# Fitting a minibinder to a greasy face of an AAA+ ATPase

A surface rich in aromatic and aliphatic side chains poses a problem of fit: a binder must cover the grease without crowding it, and find partners for any polar groups it buries. Here that surface belonged to a predicted AAA+ superfamily ATPase from Enterocloster clostridioformis, possibly a single domain of it, and the binder was a 63-residue minibinder.

Target sequence: MVRAINWLYHFGIIGFCGKIVELDILDFKPGRRCYFMDLGIANFYMTQAGLDKASINGTLNENYVYINLVKRLDFPQQIAFETPAFATYKNREIDFYVQSLKERTRYAVEVKSGKQSGNTAKKALYDGKADYLLYLKGNTHGGVEGKTITRPIYALERFHF

Starting binder: MITREEAREALLLVFEFLPPDNAEKRADQLLDKIFKNEDTISPFDFVKRFRDSIGEFYDKIYQ

Folding the sequences together gives this model.
Amino acid sequence: MVRAINWLYHFGIIGFCGKIVELDILDFKPGRRCYFMDLGIANFYMTQAGLDKASINGTLNENYVYINLVKRLDFPQQIAFETPAFATYKNREIDFYVQSLKERTRYAVEVKSGKQSGNTAKKALYDGKADYLLYLKGNTHGGVEGKTITRPIYALERFHF
Amino acid sequence: MITREEAREALLLVFEFLPPDNAEKRADQLLDKIFKNEDTISPFDFVKRFRDSIGEFYDKIYQ
């Protein structure tokens, strides 16, 4: 039986996000999370639920990043895997884990809304499980410090993986 | 054909970003609009009525 959620996917209302278990790219679990393909829908439901602005903005920013990563799977494909994916590491989550298609460079991606420190992504970098840490923030000019890359969220569309 | 329970599973996954009590409330409200008095509906009607309910909400907000 086809799950009803797949019809929402098939008609473009949602997209699926996979899970990379403990940063092992061979352990990719498809369809572990979904996102709206229209941010207005996500914003509507969060507003009706009475969530505070910071929580809404953080969730919308994460959904925006998801949509951008989906575009990077279109021809010509820039990133690996069949869908965008979040990851787990040491029983904690990393917002997205991205591998460039050509160079196979591994990025631990954190979408910062001021709510999280990104400690799990830093640990992944320190342990050699990621090559770069990419912080996507709403209020920044960007920068690079060692293997930590900071960019404003809207600059992701021009970021070269 | 899609049953109400099958659709509820999908809506709870869609609403996982909401607090659990709110997610269940929104899913049940939406199911009532989508299924009305029907026990099952076609996949096409499920998607169409989902979209229609969202459009209805937008119209209320921006009117």
């Amino acid at each position: 039986m086809v799950r009803a959620i797949n019809w929402l996917y098939h008609f473009g209302i949602i997209g699926f996000c996979g899970k990379i278990v403990e940063l092992d790219i061979l352990d990719f679990k498809p369809g572990r999370r979904c996102y709206f393909m229209d941010l207005g829908i996500a914003n509507f439901y969060m507003t009706q639920a009475g969530l505070d602005k910071a929580s809404i903005n953080g969730t919308l920013n994460e959904n925006y990043v998801y949509i951008n990563l989906v575009k990077r799977l279109d021809f010509p494909q820039q990133i690996a895997f069949e869908t965008p994916a979040f990851a787990t590491y040491k029983n904690r989550e990393i917002d997205f884990y991205v591998q460039s298609l050509k160079e196979r460079t591994r990025y631990a991606v954190e979408v910062k809304s001021g709510k999280q420190s990104g400690n799990t992504a830093k640990k992944a970098l320190y342990d050699g499980k990621a090559d770069y840490l990419l912080y996507l923030k709403g209020n920044t000019h960007g920068g690079v410090e060692g293997k930590t890359i900071t960019r404003p969220i809207y600059a992701l569309e021009r970021f070269h993986f | 054909m899609i049953t109400r329970e099958e659709a509820r599973e999908a809506l709870l996954l869609v609403f996982e970003f909401l607090p659990p009590d709110n997610a269940e409330k929104r899913a049940d409200q939406l199911l009532d609009k989508i299924f009305k008095n029907e026990d099952t509906i076609s996949p096409f009607d499920f998607v169409k009525r989902f979209r229609d309910s969202i459009g209805e909400f937008y119209d209320k907000i921006y009117q």

All structures and binding outcomes below were computed, and none was measured. Each trial mutated the best design so far, the incumbent, and was compared with it.

At the start, binder helix 1 lay against target R3, A4, I5, F36 and Y45. The following loop and helix 2 met the target helix bearing Y45, M46, Q48 and A49, while helix 3 ran from target W7 and F11 to target F44.

## Helices 1 and 2

Trial 1 combined F15Y and R26Q. Binder F15 had packed against target Y45, and binder R26 had lain along target Q48, hydrogen bonding to its backbone. Predicted binding dropped. The variant could not be placed with confidence, so neither a buried hydroxyl nor a lost hydrogen bond could be singled out as the cause.

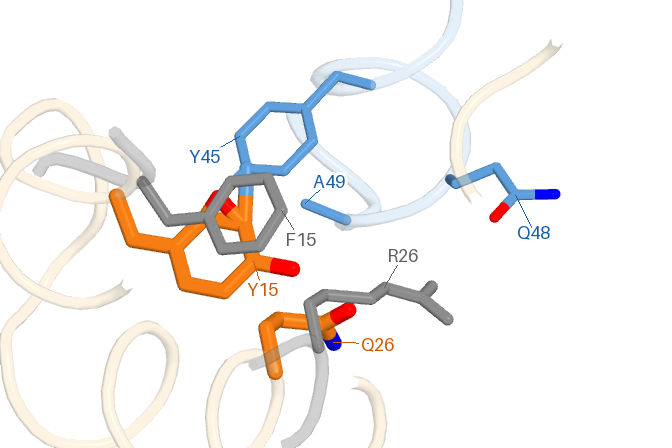
R26Q and F15Y near target Y45, Q48 and A49, with old side chains in gray, new ones in orange and target residues in blue. Dashes in these pictures mark polar contacts in a single prediction; only those that persist from model to model count as bonds in the text.

Trial 2 made A10K, replacing a binder methyl group that sat against target A4 and I5. Predicted affinity was severely compromised. No reliable pose emerged; a long, charged lysine probably could not fit this close, nonpolar contact.

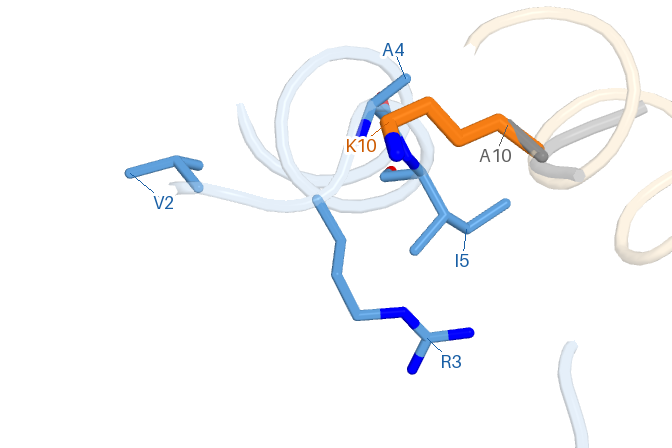
A10K laid onto the earlier design's pose, beside target R3, A4 and I5.

In trial 3, E9D shortened the binder glutamate that formed a salt bridge with target R3. The variant was predicted to bind less avidly than the incumbent, and its placement was uncertain. Aspartate kept the charge but may have lacked the reach, and it also favors helices less.

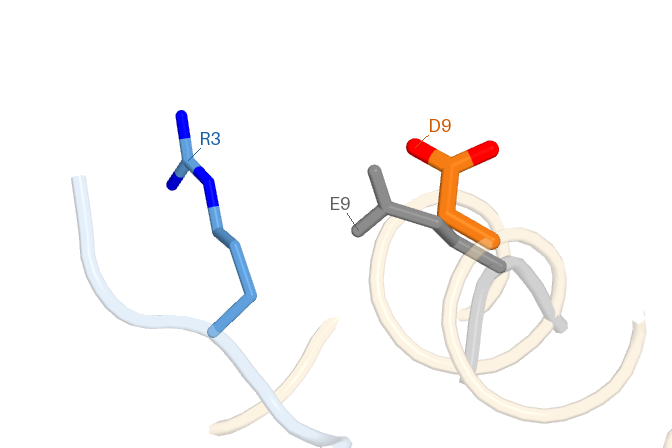
E9D beside target R3.

Trial 4 tried A10M, putting a flexible, uncharged chain where the binder's alanine met target A4 and I5. The complex was predicted to be much looser, with no dependable pose. Size alone therefore seemed enough to cause trouble here.

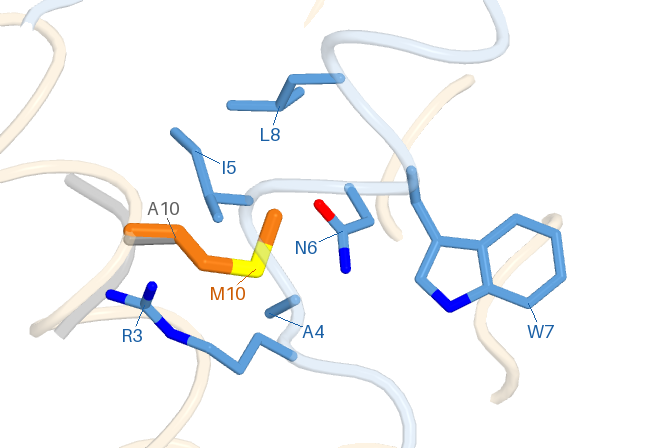
A10M laid onto the earlier design's pose, near target A4, I5 and L8.

## Helix 3 and the edges of the site

Trial 5 introduced V47F where the binder's valine packed against target W7 and F11. The binder was computed to be far weaker than the incumbent and had no convincing placement. Aromatic neighbors can invite another ring, but these probably left no room for one.

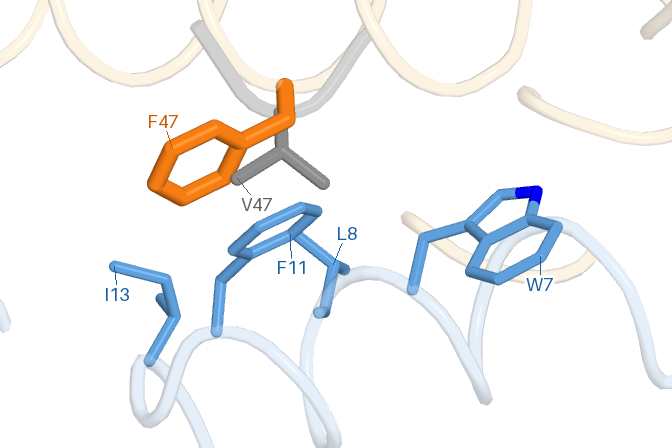
V47F among target W7, L8, F11 and I13.

Trial 6 combined E9Y, L18V, L30E and Y58F. Binder E9 had paired with target R3, L18 had covered target M46 and A49, L30 had grazed target Y45, and Y58 had hydrogen bonded to the backbone of target G40 and I41. With these mutations, predicted affinity fell steeply. No pose was trustworthy, and the loss of a charge, a hydroxyl or nonpolar bulk could each have contributed.

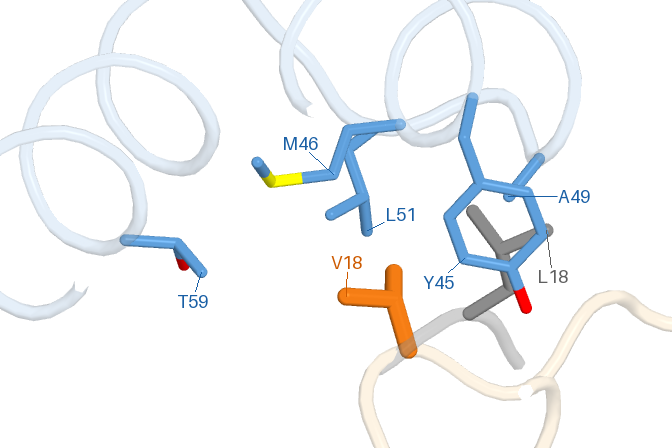
L18V near target Y45, M46, A49 and L51.

Trial 7 made I61V, trimming a binder residue that only brushed target F44. Computed binding stayed about level, and the incumbent was retained. The valine made no consistent target contact, suggesting that the original touch had been worth little.

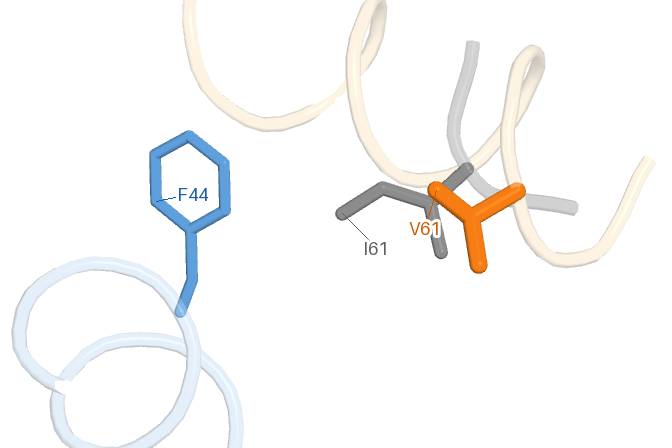
I61V beside target F44.

Trial 8 brought together E9D, L13G, R26N and F46Y. Binder E9 had bridged to target R3, L13 had rested on target I5, R26 had held target Q48, and F46 had covered target A4 and L8. Predicted affinity was badly compromised, and the pose was unresolved. E9D had already hurt alone; a glycine within a helix or a hydroxyl against nonpolar residues may have added to the cost.

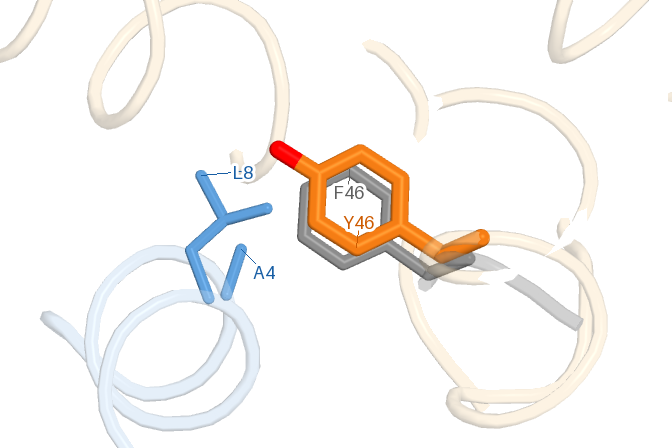
F46Y near target A4 and L8.

Trial 9 tested E6Y at a binder position in only faint contact with target M1 and A4. The variant was expected to bind far less avidly than the incumbent. It yielded no credible pose, and the sparse original contacts did not explain so large an effect.

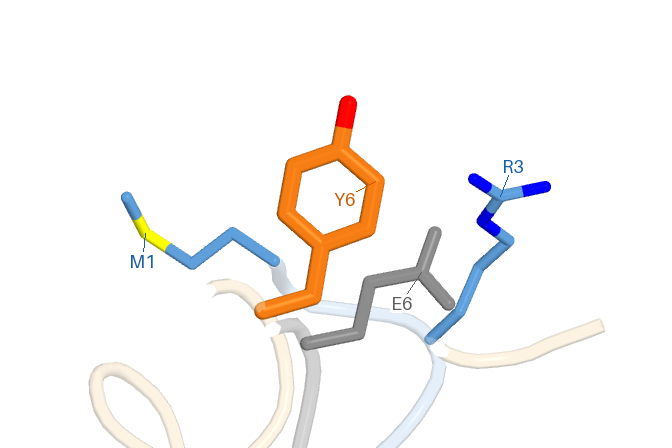
E6Y near target M1 and R3.

## Helix 1, its loop and the neighboring helix 3

Trial 10 made A10V, a modest enlargement of the binder alanine facing target A4 and I5. The modelled complex was much looser and could not be positioned reliably. With lysine, methionine and valine all faring badly, the simplest inference was that little more than a methyl group fitted.

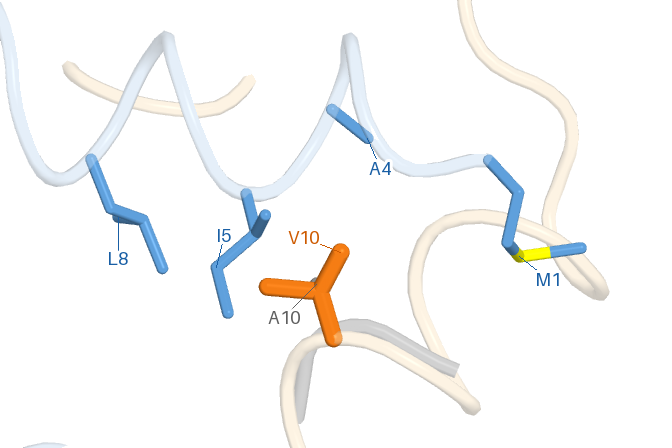
A10V near target A4, I5 and L8.

In trial 11, L13E put an acid in place of the binder leucine that packed on target I5. The binder was predicted to be tighter than before and became the incumbent. E13 still lay against target I5 and added a salt bridge to target R3. Elsewhere, binder V14 reached target I5 and binder Y58 hydrogen bonded to target D38. Glutamate probably suited this border because its methylenes could cover grease while its tip met a charge.

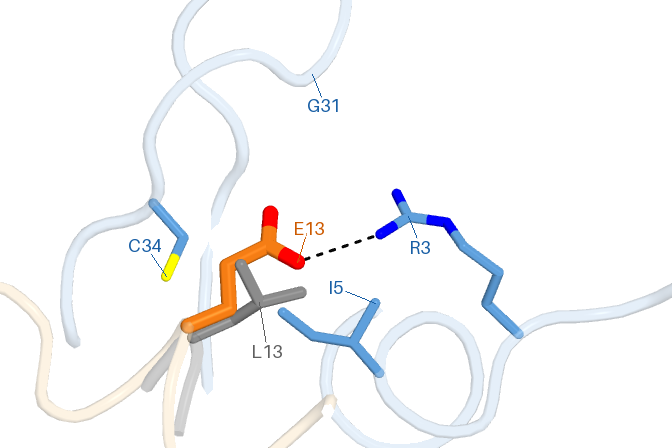
L13E with target R3, I5, G31 and C34.

Trial 12 made F15M, removing the binder ring that lay against target Y45. Predicted affinity fell sharply, and no pose could be trusted. Methionine is also hydrophobic, so the position seemed to need phenylalanine's flat, rigid shape.

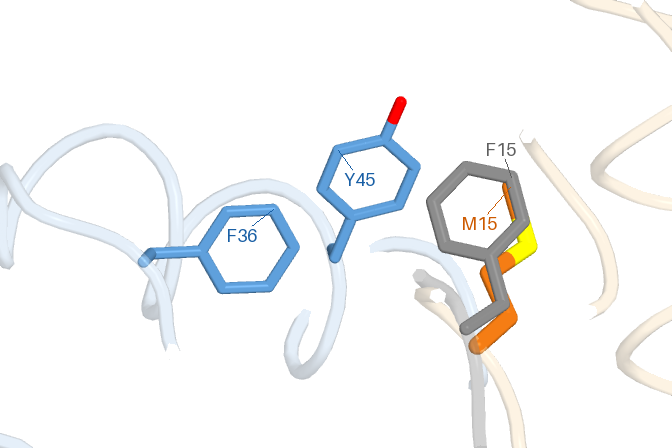
F15M near target F36 and Y45.

Trial 13 placed P19F in the binder's loop, where proline touched target L51. Computed binding dropped a long way, leaving the placement in doubt. The ring may have been too large, or the loop may have depended on proline's rigidity.

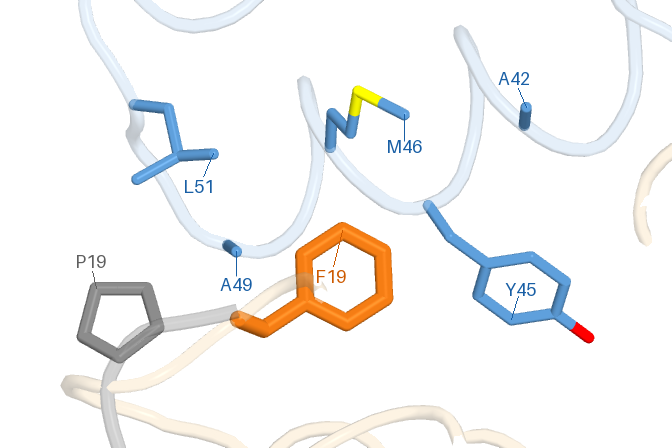
P19F near target M46, A49 and L51.

Trial 14 paired V47A with I54M. Binder V47 had contacted target W7 and F11, and binder I54 target I41 and Y45. Predicted affinity was essentially unaltered, so neither mutation was kept. A47 touched only target F11, while M54 added target F44 and several other contacts shifted. Gains and losses may have cancelled.

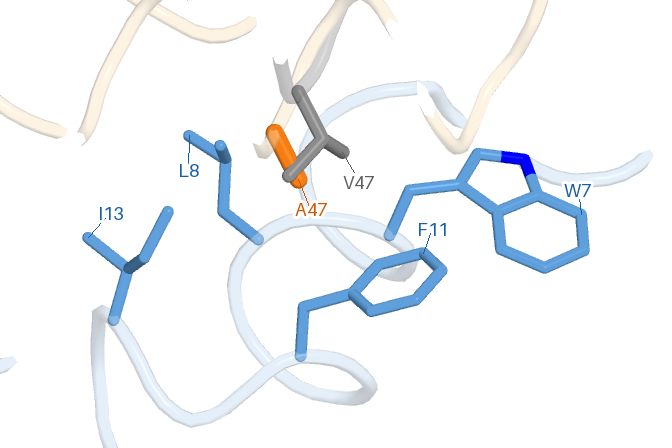
V47A among target W7, L8, F11 and I13.

Trial 15 combined A7P and F17Y. Binder A7 had skimmed target A4, while binder F17 had nestled among target F36, M46 and T59. The variant was predicted to bind much less avidly than the incumbent, and gave no reliable pose. Proline could have disrupted helix 1, or the hydroxyl could have been buried without a partner.

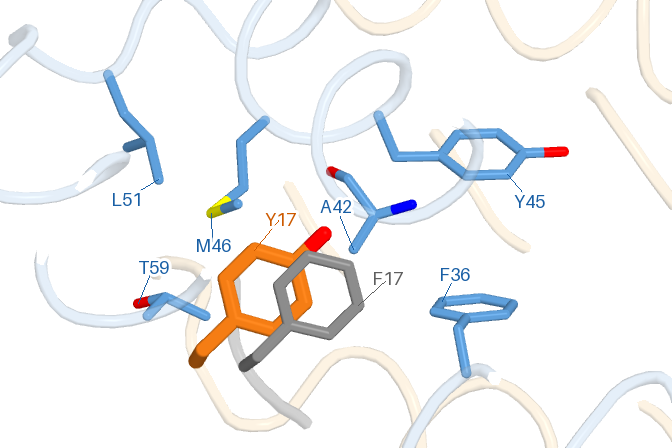
F17Y laid onto the earlier design's pose, among target F36, M46 and T59.

## Helix 2 and the approach to helix 3

Trial 16 introduced I2V, R26F, D39P and F44E. Binder I2 had packed on target A4, and binder R26 on target Y45 and Q48, with a hydrogen bond to the latter's backbone. Binder D39 and F44 had made no steady target contact. The modelled complex was tighter, and all four mutations were carried forward.

F26 gave up the hydrogen bond but spread across target Y45, Q48 and A49. V2 and E44 just grazed target A4 and F11, respectively, and P39 stayed clear. Binder Y58 lost its bond to target D38 and gained contact with target F44. Broader packing by F26 was a plausible cause, although no mutation was tested alone.

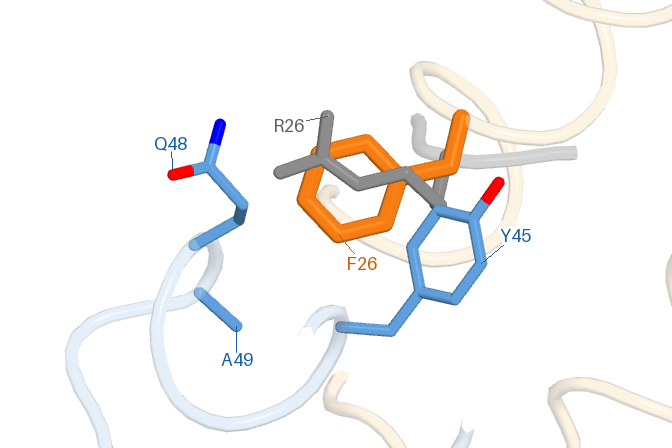
R26F against target Y45, Q48 and A49.

Trial 17 made P43L where the binder's proline, early in helix 3, rested on target W7. The binder was predicted to be far weaker than the incumbent and had no dependable placement. Leucine probably projected too far toward the indole ring.

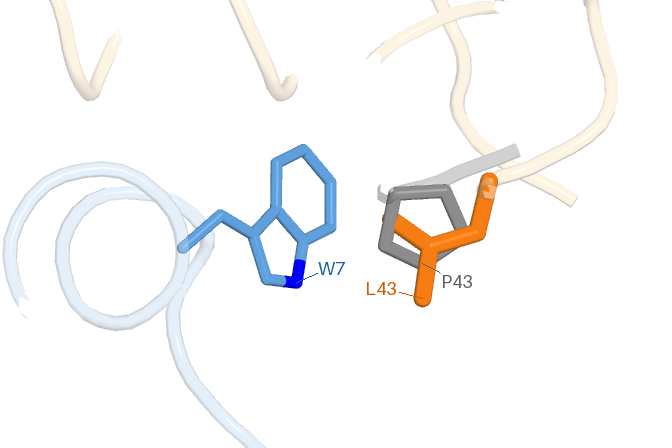
P43L beside target W7.

In trial 18, L30H replaced a binder leucine that scarcely reached target Y45. Predicted affinity rose markedly, and the variant became the incumbent. H30 hydrogen bonded to target Y45, while binder F15 gained contact with target F36 and binder F57 with target Y45. Histidine likely supplied a polar partner for the tyrosine that leucine could not.

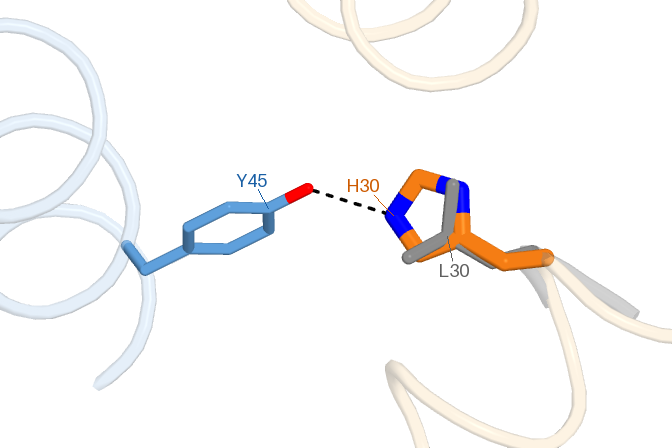
L30H beside target Y45.

Trial 19 combined P43G and V47A, shrinking binder residues that packed on target W7 and, for V47, target F11 too. Predicted binding rose, and both mutations were kept. G43 hardly touched target W7, but A47 retained both aromatic contacts. Binder E44 and K48 now packed on target F11, while binder R51 lost its hydrogen bond to that residue's backbone. Smaller side chains may have let helix 3 settle closer, though the credit could not be divided.

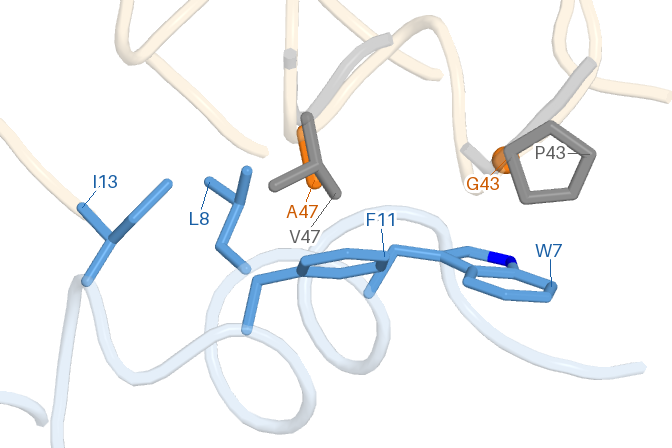
V47A and P43G near target W7, L8, F11 and I13.

## The interface as a whole

The best design came from trial 19 and carried I2V, L13E, R26F, L30H, D39P, P43G, F44E and V47A. It had a confidently modelled interface and was predicted to bind far better than the start.

Final binder: MVTREEAREALLEVFEFLPPDNAEKFADQHLDKIFKNEPTISGEDFAKRFRDSIGEFYDKIYQ

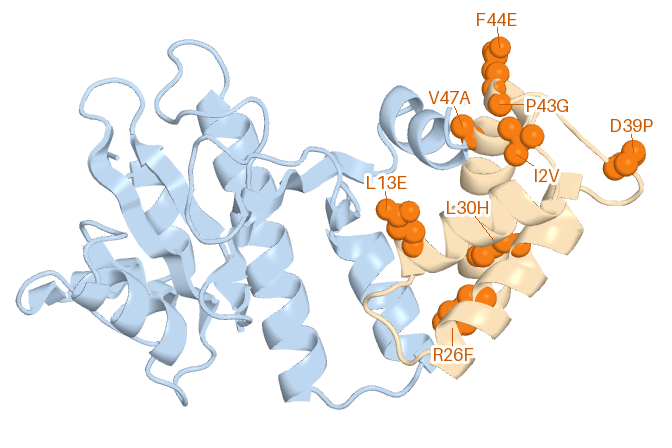
The final complex, with the target in pale blue, the binder in pale orange and side chains that differ from the start as orange spheres.

The predictions favored a nonpolar core, with binder V14, F15, F17 and L18 covering target F36, Y45 and M46, and binder P19 against target L51. Along helix 3, binder F46, F50, I54 and F57 covered target L8, I13, I41 and F44, although their individual worth was not isolated.

At the borders, the predictions favored specific polar partners: glutamate at binder 13 for target R3, and histidine at binder 30 for target Y45. They also supported keeping glutamate at binder 9. Phenylalanine at binder 26 appeared suitable, but only on evidence from a combination.

Where the surfaces came close, the predictions favored small residues: alanine at binder 10, facing target A4 and I5, and glycine and alanine together at binder 43 and 47, facing target W7 and F11. They argued against enlarging any of these three, against replacing the ring of binder F15, and against aromatic bulk at binder 6 or 19.